The target is an antibiotic biosynthesis monooxygenase from Pseudomonadota.

Target sequence: MTIGVVAKLKIKAGHEKEFETVFGELQAAVRANEPGTKQYDLFRSKTDPQTYVVMEQYADAAALDAHRKMPHMAATGPKLMPLLDGAPVIEASDKIS

Starting nanobody, numbered sequentially along the chain: EVQLVESGGGTVQPGGSLRLSCEVSGTGFTPLYMGWDRQAPGKQRELVATIFDNGDTIYADSVKGRFAISRDKDKNTVYLEMNNLKPEDTAVYYCDVFAVNLPRGYEGFSWGQGTQVTVSS

Predicted starting complex, target first:
Amino acid sequence: MTIGVVAKLKIKAGHEKEFETVFGELQAAVRANEPGTKQYDLFRSKTDPQTYVVMEQYADAAALDAHRKMPHMAATGPKLMPLLDGAPVIEASDKIS
Amino acid sequence: EVQLVESGGGTVQPGGSLRLSCEVSGTGFTPLYMGWDRQAPGKQRELVATIFDNGDTIYADSVKGRFAISRDKDKNTVYLEMNNLKPEDTAVYYCDVFAVNLPRGYEGFSWGQGTQVTVSS
């Protein structure tokens, strides 16, 4: 069952470009190394320039587990988390159609 | 830093049930999701179940319908109810948490020491 994940992130004011750069490096690594990750895209809120949404799709629970454990995920965490203005809000769902 | 203490492992016969508990402690951390991994002898560690802060759950296909994950936010405790246990479920079960610690700027994944579950006649 394909799993959708939506992560909503608020970024510290003035750090939006740095966040986009760090995320772009992560995104490139995900796309190059994770065949089970079907979507890994960054969106910015149309009304709050500090708010971003990551839209993710995984082929199954094993693909999500593999994503979480990739070396590029561990390498990016220390760069990404200091840029956050508050904890991310993460929701998971099953793909129905 | 975050500390995780698992309990509730043991030996049961096929078809039996167990309830694992994991108490998560630390200061300044905000958990985003919590869960259970397992590692059988000679096998790679695998996801068993994850529960997100909003209550959403994900299960490995091999345990769907038999295992149920839940949490008590007030106690920072995550549980795994394991029913209709099979020999294939024999493994060390690890509690995990993914968290942020915004005062310190990071946190990430943490795992406990593990608790043994053995299913044998």
């Amino acid at each position: 069952m394909t799993i959708g994940v939506v992560a909503k992130l608020k970024i510290k004011a003035g750090h939006e470009k740095e966040f986009e750069t760090v995320f772009g490096e992560l995104q490139a690594a995900v796309r190059a190394n994770e065949p089970g990750t079907k979507q890994y895209d960054l969106f910015r809120s149309k009304t709050d320039p500090q708010t971003y949404v990551v839209m993710e799709q995984y082929a199954d629970a094993a693909a999500l587990d593999a994503h979480r454990k990739m070396p590029h995920m561990a390498a990016t965490g220390p760069k990404l988390m200091p840029l956050l203005d508050g904890a991310p809000v993460i929701e998971a769902s099953d793909k129905i159609s | 830093e975050v500390q995780l203490v698992e309990s509730g492992g043991g030996t049961v016969q096929p078809g039996g049930s167990l309830r694992l508990s994991c108490e998560v402690s630390g200061t300044g951390f905000t958990p985003l999701y919590m869960g259970w991994d397992r590692q059988a002898p000679g096998k790679q560690r695998e996801l068993v179940a994850t529960i997100f802060d909003n209550g959403d759950t994900i299960y490995a296909d091999s345990v769907k319908g038999r295992f149920a994950i839940s949490r008590d936010k007030d106690k920072n405790t995550v549980y795994l109810e394991m029913n209709n246990l099979k020999p294939e479920d024999t493994a060390v079960y690890y509690c995990d948490v993914f968290a942020v610690n915004l005062p310190r700027g990071y946190e990430g994944f943490s795992w406990g020491q593990g608790t043994q579950v053995t299913v044998s006649s």

All structures and changes in binding described here are computational predictions, not experimental observations.

Trial 1 introduces D96Y in the binder's CDR3, where Asp96 only grazes target Arg68. The change is predicted to be strongly deleterious, and the variant cannot be placed reliably on the target. So marginal a contact explains little, though tyrosine may be too bulky here.

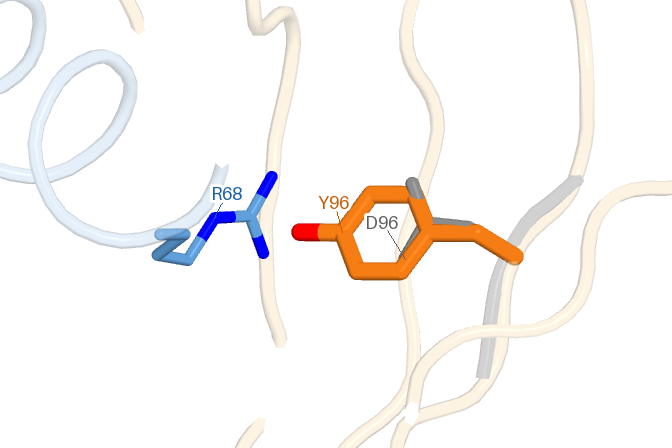
D96Y is overlaid on the parent's pose near target Arg68, with the old side chain gray, the new one orange and target residues blue. Dashes in these pictures mark polar contacts in a single prediction; the discussion ignores those that don't recur across predictions.

Trial 2 makes D53S+T57I in CDR2, where neither original residue has a steady target contact. The pair is predicted to stabilize the complex and is carried into the parent sequence. Neither new residue engages the target, but binder Thr50 gains a hydrogen bond to target Arg68. The benefit may be indirect and cannot be assigned to either change.

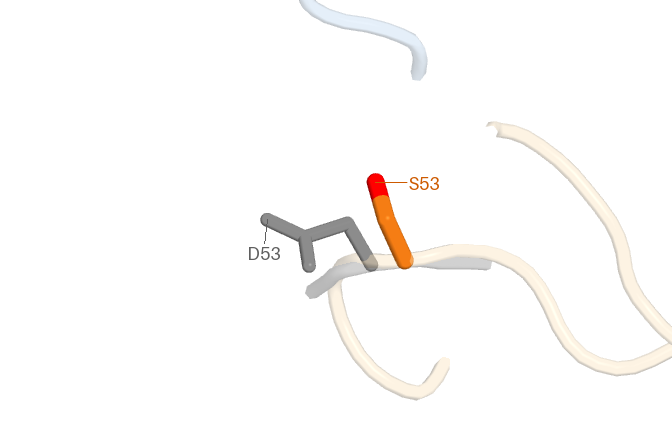
D53S is shown with no target residue close enough to draw.

Trial 3 tests L32W+I58Y. Leu32 in CDR1 rests against target Pro88 and Ile90, and Ile58 in CDR2 against target Ile3 and Ala61. The combination is predicted to be highly damaging, and no dependable binding mode emerges. Two larger aromatic side chains may overfill these nonpolar sites.

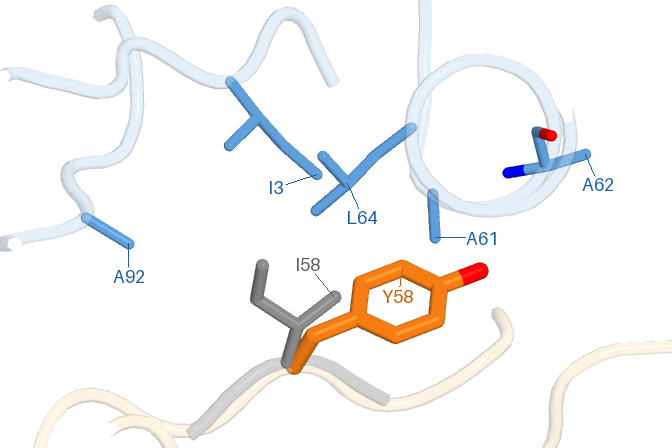
I58Y is overlaid on the parent's pose among target Ile3, Ala61, Leu64 and Ala92.

Trial 4 applies I58Y alone, replacing the same contact with target Ile3 and Ala61. This variant is predicted to bind far more weakly, again with an uncertain placement. Tyr58 is therefore sufficient for a large loss, probably because its ring does not fit where the target's strand and helix meet.

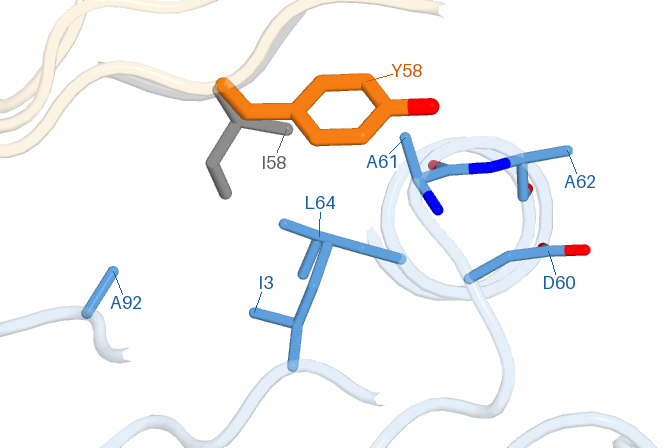
I58Y is superimposed on the parent's pose beside target Ile3, Asp60, Ala61, Leu64 and Ala92.

In trial 5, D56G removes a CDR2 side chain that lies against target Ala92, at a position that also hydrogen-bonds to that residue's backbone. The change is predicted to destabilize the complex. Gly56 holds no steady contact, and binder Trp111 loses touch with target Lys69. The aspartate probably helps fasten CDR2 to the target strand.

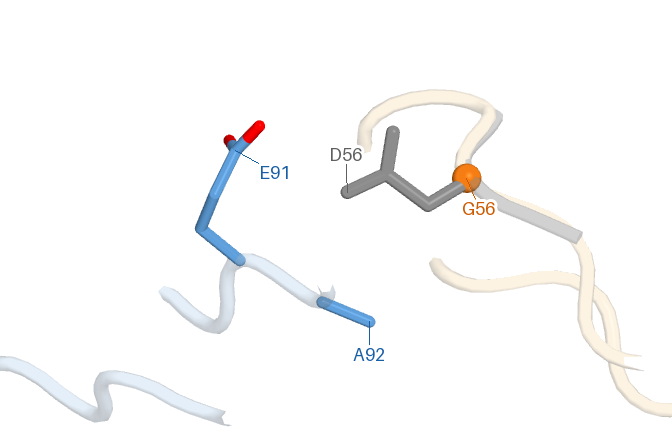
D56G is shown beside target Glu91 and Ala92.

Trial 6 combines L32W+I58N, altering the binder residues that cover target Pro88 and Ile90, and Ile3 and Ala61, respectively. A strongly deleterious effect is predicted, with no trustworthy model of the complex. Tryptophan may crowd the first site or polar asparagine may suit the second poorly, but their effects are not separated.

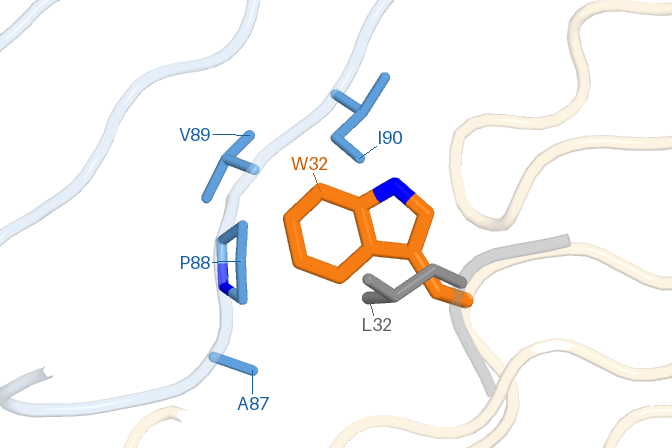
L32W is overlaid on the parent's pose next to target Ala87, Pro88, Val89 and Ile90.

Trial 7, D56L, returns to the aspartate that hydrogen-bonds to target Ala92. The variant is predicted to bind much more weakly. Leu56 touches target Ala92 and Ser93, and binder Phe52 and Asn54 gain contacts with target Leu64 and Glu91, but the hydrogen bond and the Trp111 contact with target Lys69 disappear. Together with Gly56, this suggests that nonpolar packing cannot replace the polar interaction.

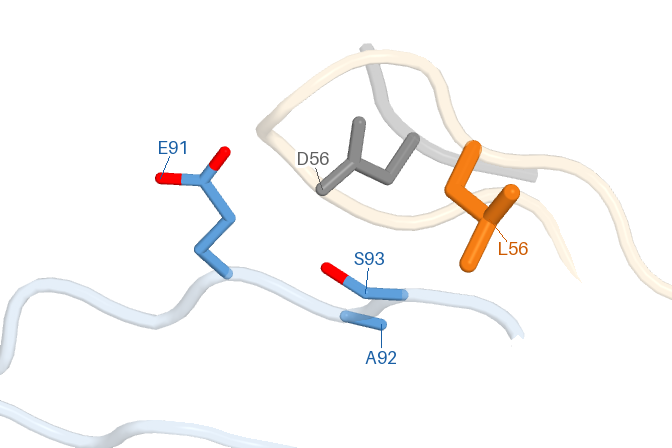
D56L is shown with target Glu91, Ala92 and Ser93.

Trial 8 places L102Y in CDR3, where leucine sits against Gly86 and Ala87 of a target loop. The substitution is predicted to be deleterious. Tyr102 contacts target Asp85 and Gly86 and hydrogen-bonds to the Gly86 backbone, but no longer meets Ala87. The leucine may fit the loop better, although the contacts alone do not explain the loss.

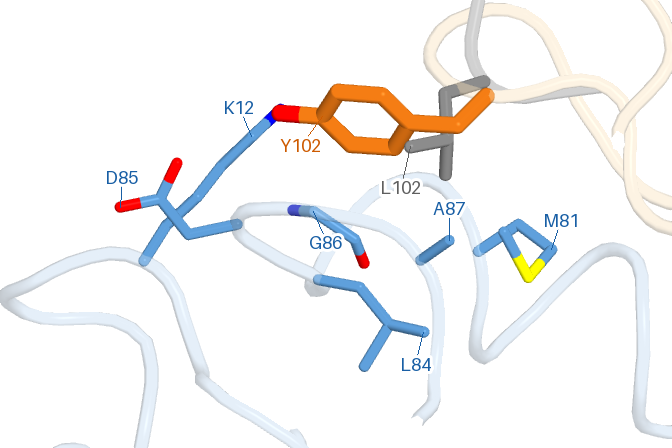
L102Y is shown near target Met81, Leu84, Asp85, Gly86 and Ala87.

Trial 9 makes F52T in CDR2, where the phenyl ring lies on target Ile90 and Ala92. Tighter binding is predicted, and Thr52 joins the parent sequence. Threonine still touches Ile90 and now hydrogen-bonds to its backbone, as does binder Ser53. Binder Thr30 and Tyr33 also gain contacts with target Ala87 and Leu64, respectively. A small hydroxyl-bearing residue probably lets CDR2 settle closer to the strand.

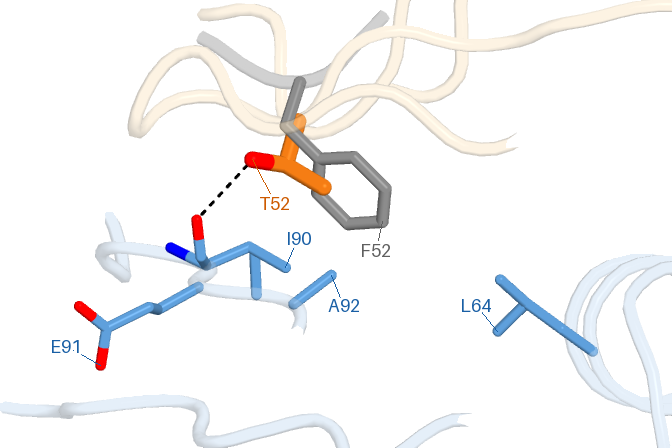
F52T is shown with target Leu64, Ile90, Glu91 and Ala92.

Trial 10 tests L32Y+S53D, replacing the leucine on target Pro88 and Ile90 and the serine bonded to the Ile90 backbone. The pair is predicted to destabilize the complex severely, leaving the binder's position unresolved. Aromatic crowding at position 32, a carboxylate near backbone carbonyls, or both could be responsible.

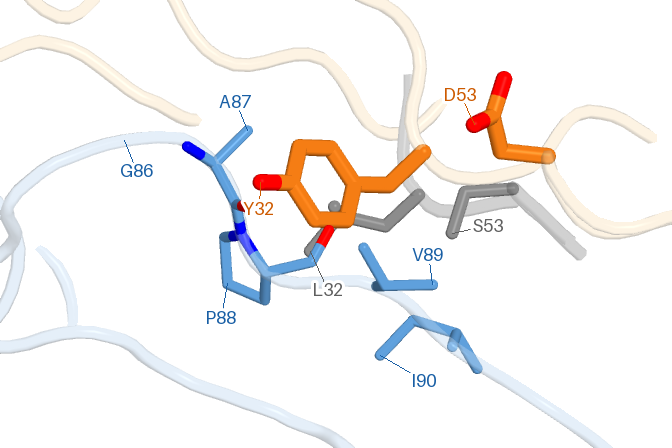
L32Y+S53D is overlaid on the parent's pose along target Gly86 to Ile90.

Trial 11 introduces E107W in CDR3, where glutamate lies against Gly77 and Met81 of a target helix. The change is predicted to be advantageous and is retained. Trp107 contacts target Met73, Gly77, Leu80 and Met81 and hydrogen-bonds to the Met73 backbone. Binder Phe98 gains target Arg68, while binder Ile58 and Leu102 lose target Leu64 and Ala87, respectively. An indole likely suits this nonpolar patch better than a charge, with Gly77 leaving room for the ring.

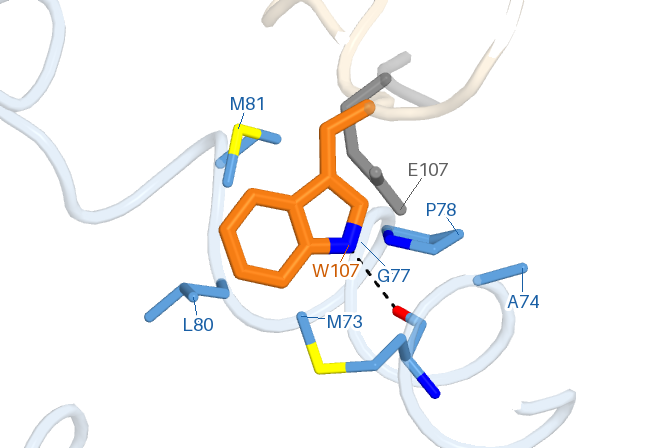
E107W is shown against target Met73, Gly77, Leu80 and Met81.

Trial 12 pairs S53D+Y106K. Ser53 bonds to the target's Ile90 backbone, while Tyr106 in CDR3 only brushes target Gly77 and Met81. The result is predicted to be neutral, and the parent sequence stands. Lys106 skims Met81, Asp53 has no steady contact, binder Thr52 loses its hold on Ile90, and binder Tyr33 leaves target Leu64. Why these losses cost so little is unclear. The result casts suspicion on L32Y in trial 10, although the backgrounds differ.

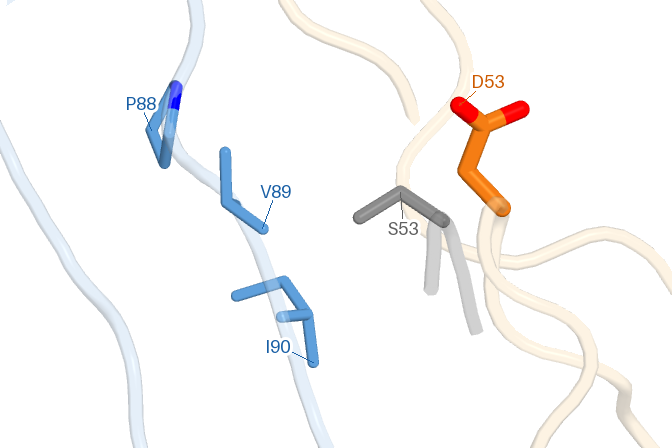
S53D is shown near target Pro88, Val89 and Ile90.

Trial 13 makes Y59N at a CDR2 position in faint contact with target Ala61. The change is predicted to be tolerated, without benefit, and is not kept. Asn59 is equally peripheral, which probably explains the indifference.

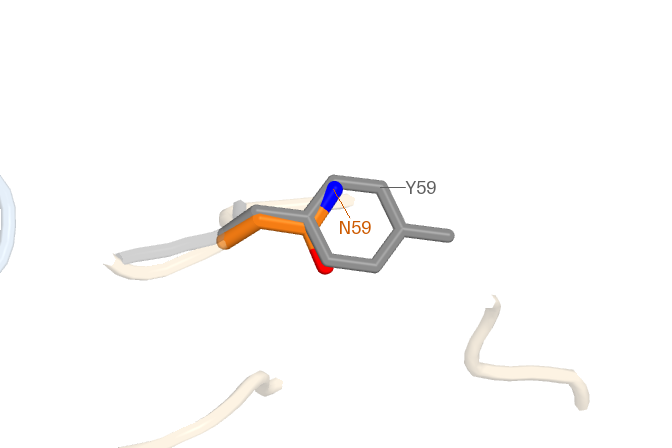
Y59N is shown with no target residue in drawing range.

In trial 14, T52Y replaces the threonine that touches target Ile90 and bonds to its backbone. Weaker binding is predicted. Tyr52 lies on target Ile90 and Ala92 and hydrogen-bonds to target Arg68, as do binder Tyr33 and Thr50. However, binder residues 52 to 54 all lose their hydrogen bonds to Ile90, and Tyr33 leaves target Leu64. Like phenylalanine, the ring probably holds CDR2 away from the strand.

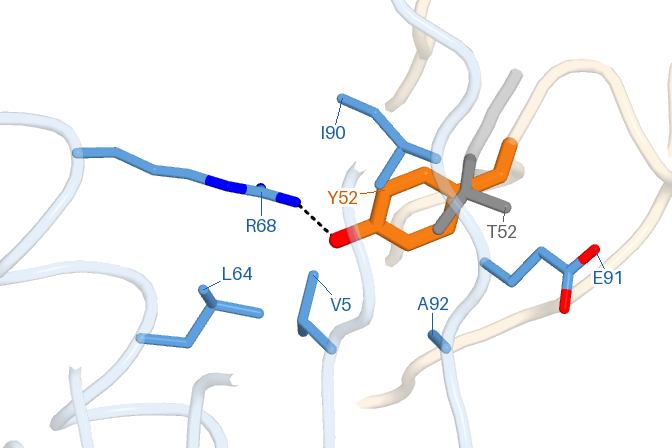
T52Y is shown among target Leu64, Arg68, Ile90, Glu91 and Ala92.

Trial 15 combines T52M+F98D, changing the same threonine on target Ile90 and a CDR3 phenylalanine resting on target Arg68. The pair is predicted to be very damaging. Met52 spans target Ile90 to Ala92 and binder Trp107 reaches target Leu84 and Pro88, but the three hydrogen bonds to Ile90 vanish. Asp98 makes no steady contact despite the arginine's opposite charge. Either change could account for the loss.

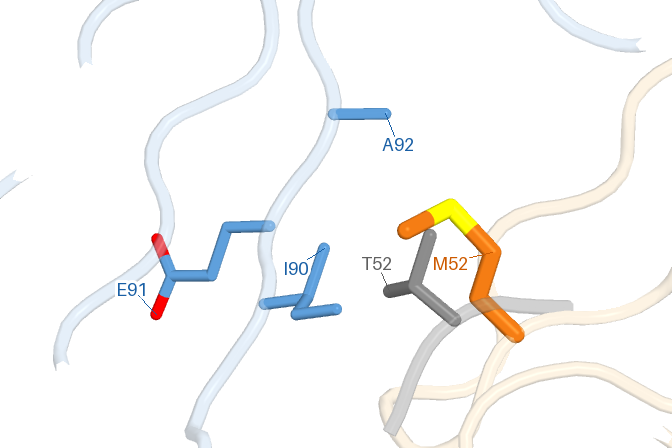
T52M is shown beside target Ile90, Glu91 and Ala92.

Trial 16 tests T30P+L32I in CDR1, where Thr30 touches target Ala87 and Leu32 covers target Pro88 and Ile90. Substantial destabilization of the complex is predicted. Ile32 keeps both contacts, but Pro30 has none that persist. Binder Tyr33, Ile58 and Phe98 lose target Leu64, Ile3 and Arg68, respectively, though Ile58 gains Leu64. Proline or the branched isoleucine may reshape the loop and shift the binder.

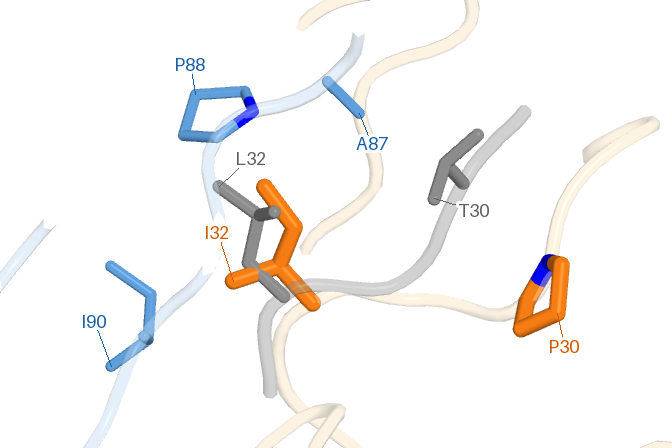
T30P+L32I is shown with target Ala87, Pro88 and Ile90.

The best design carries F52T+D53S+T57I+E107W and is predicted, with a confidently modelled interface, to bind far more tightly than the starting nanobody.

Final sequence: EVQLVESGGGTVQPGGSLRLSCEVSGTGFTPLYMGWDRQAPGKQRELVATITSNGDIIYADSVKGRFAISRDKDKNTVYLEMNNLKPEDTAVYYCDVFAVNLPRGYWGFSWGQGTQVTVSS

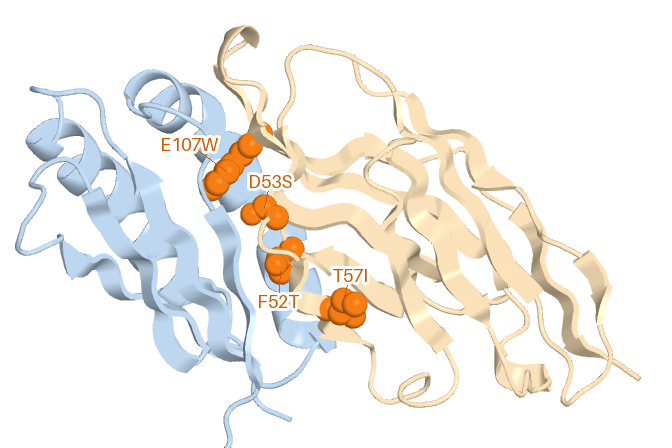
The final complex is shown with the target pale blue, the binder pale orange and side chains that differ from the start as orange spheres.

The predictions favor a binder that meets the target's Ile90 to Ala92 strand with small polar residues: Thr52 and Asp56, accompanied by Ser53 and by Asn54, which pairs backbone to backbone with Ile90. They also favor a large aromatic, Trp107, on the helical patch around target Met73, Gly77, Leu80 and Met81. Aliphatic side chains are best retained at binder Leu32, Ile58 and Leu102, facing target Pro88, Ile3 and Gly86, respectively. Binder Tyr33, Phe98 and Phe109 cover target Arg68, and Asp37 forms a salt bridge with target Lys69, while binder positions 59 and 106 appear permissive. The predictions disfavor tyrosine at binder positions 52, 58, 96 and 102, and glycine or leucine at 56. Changes to Thr30, Leu32 and Phe98 also warrant caution, though they were tested only in combinations.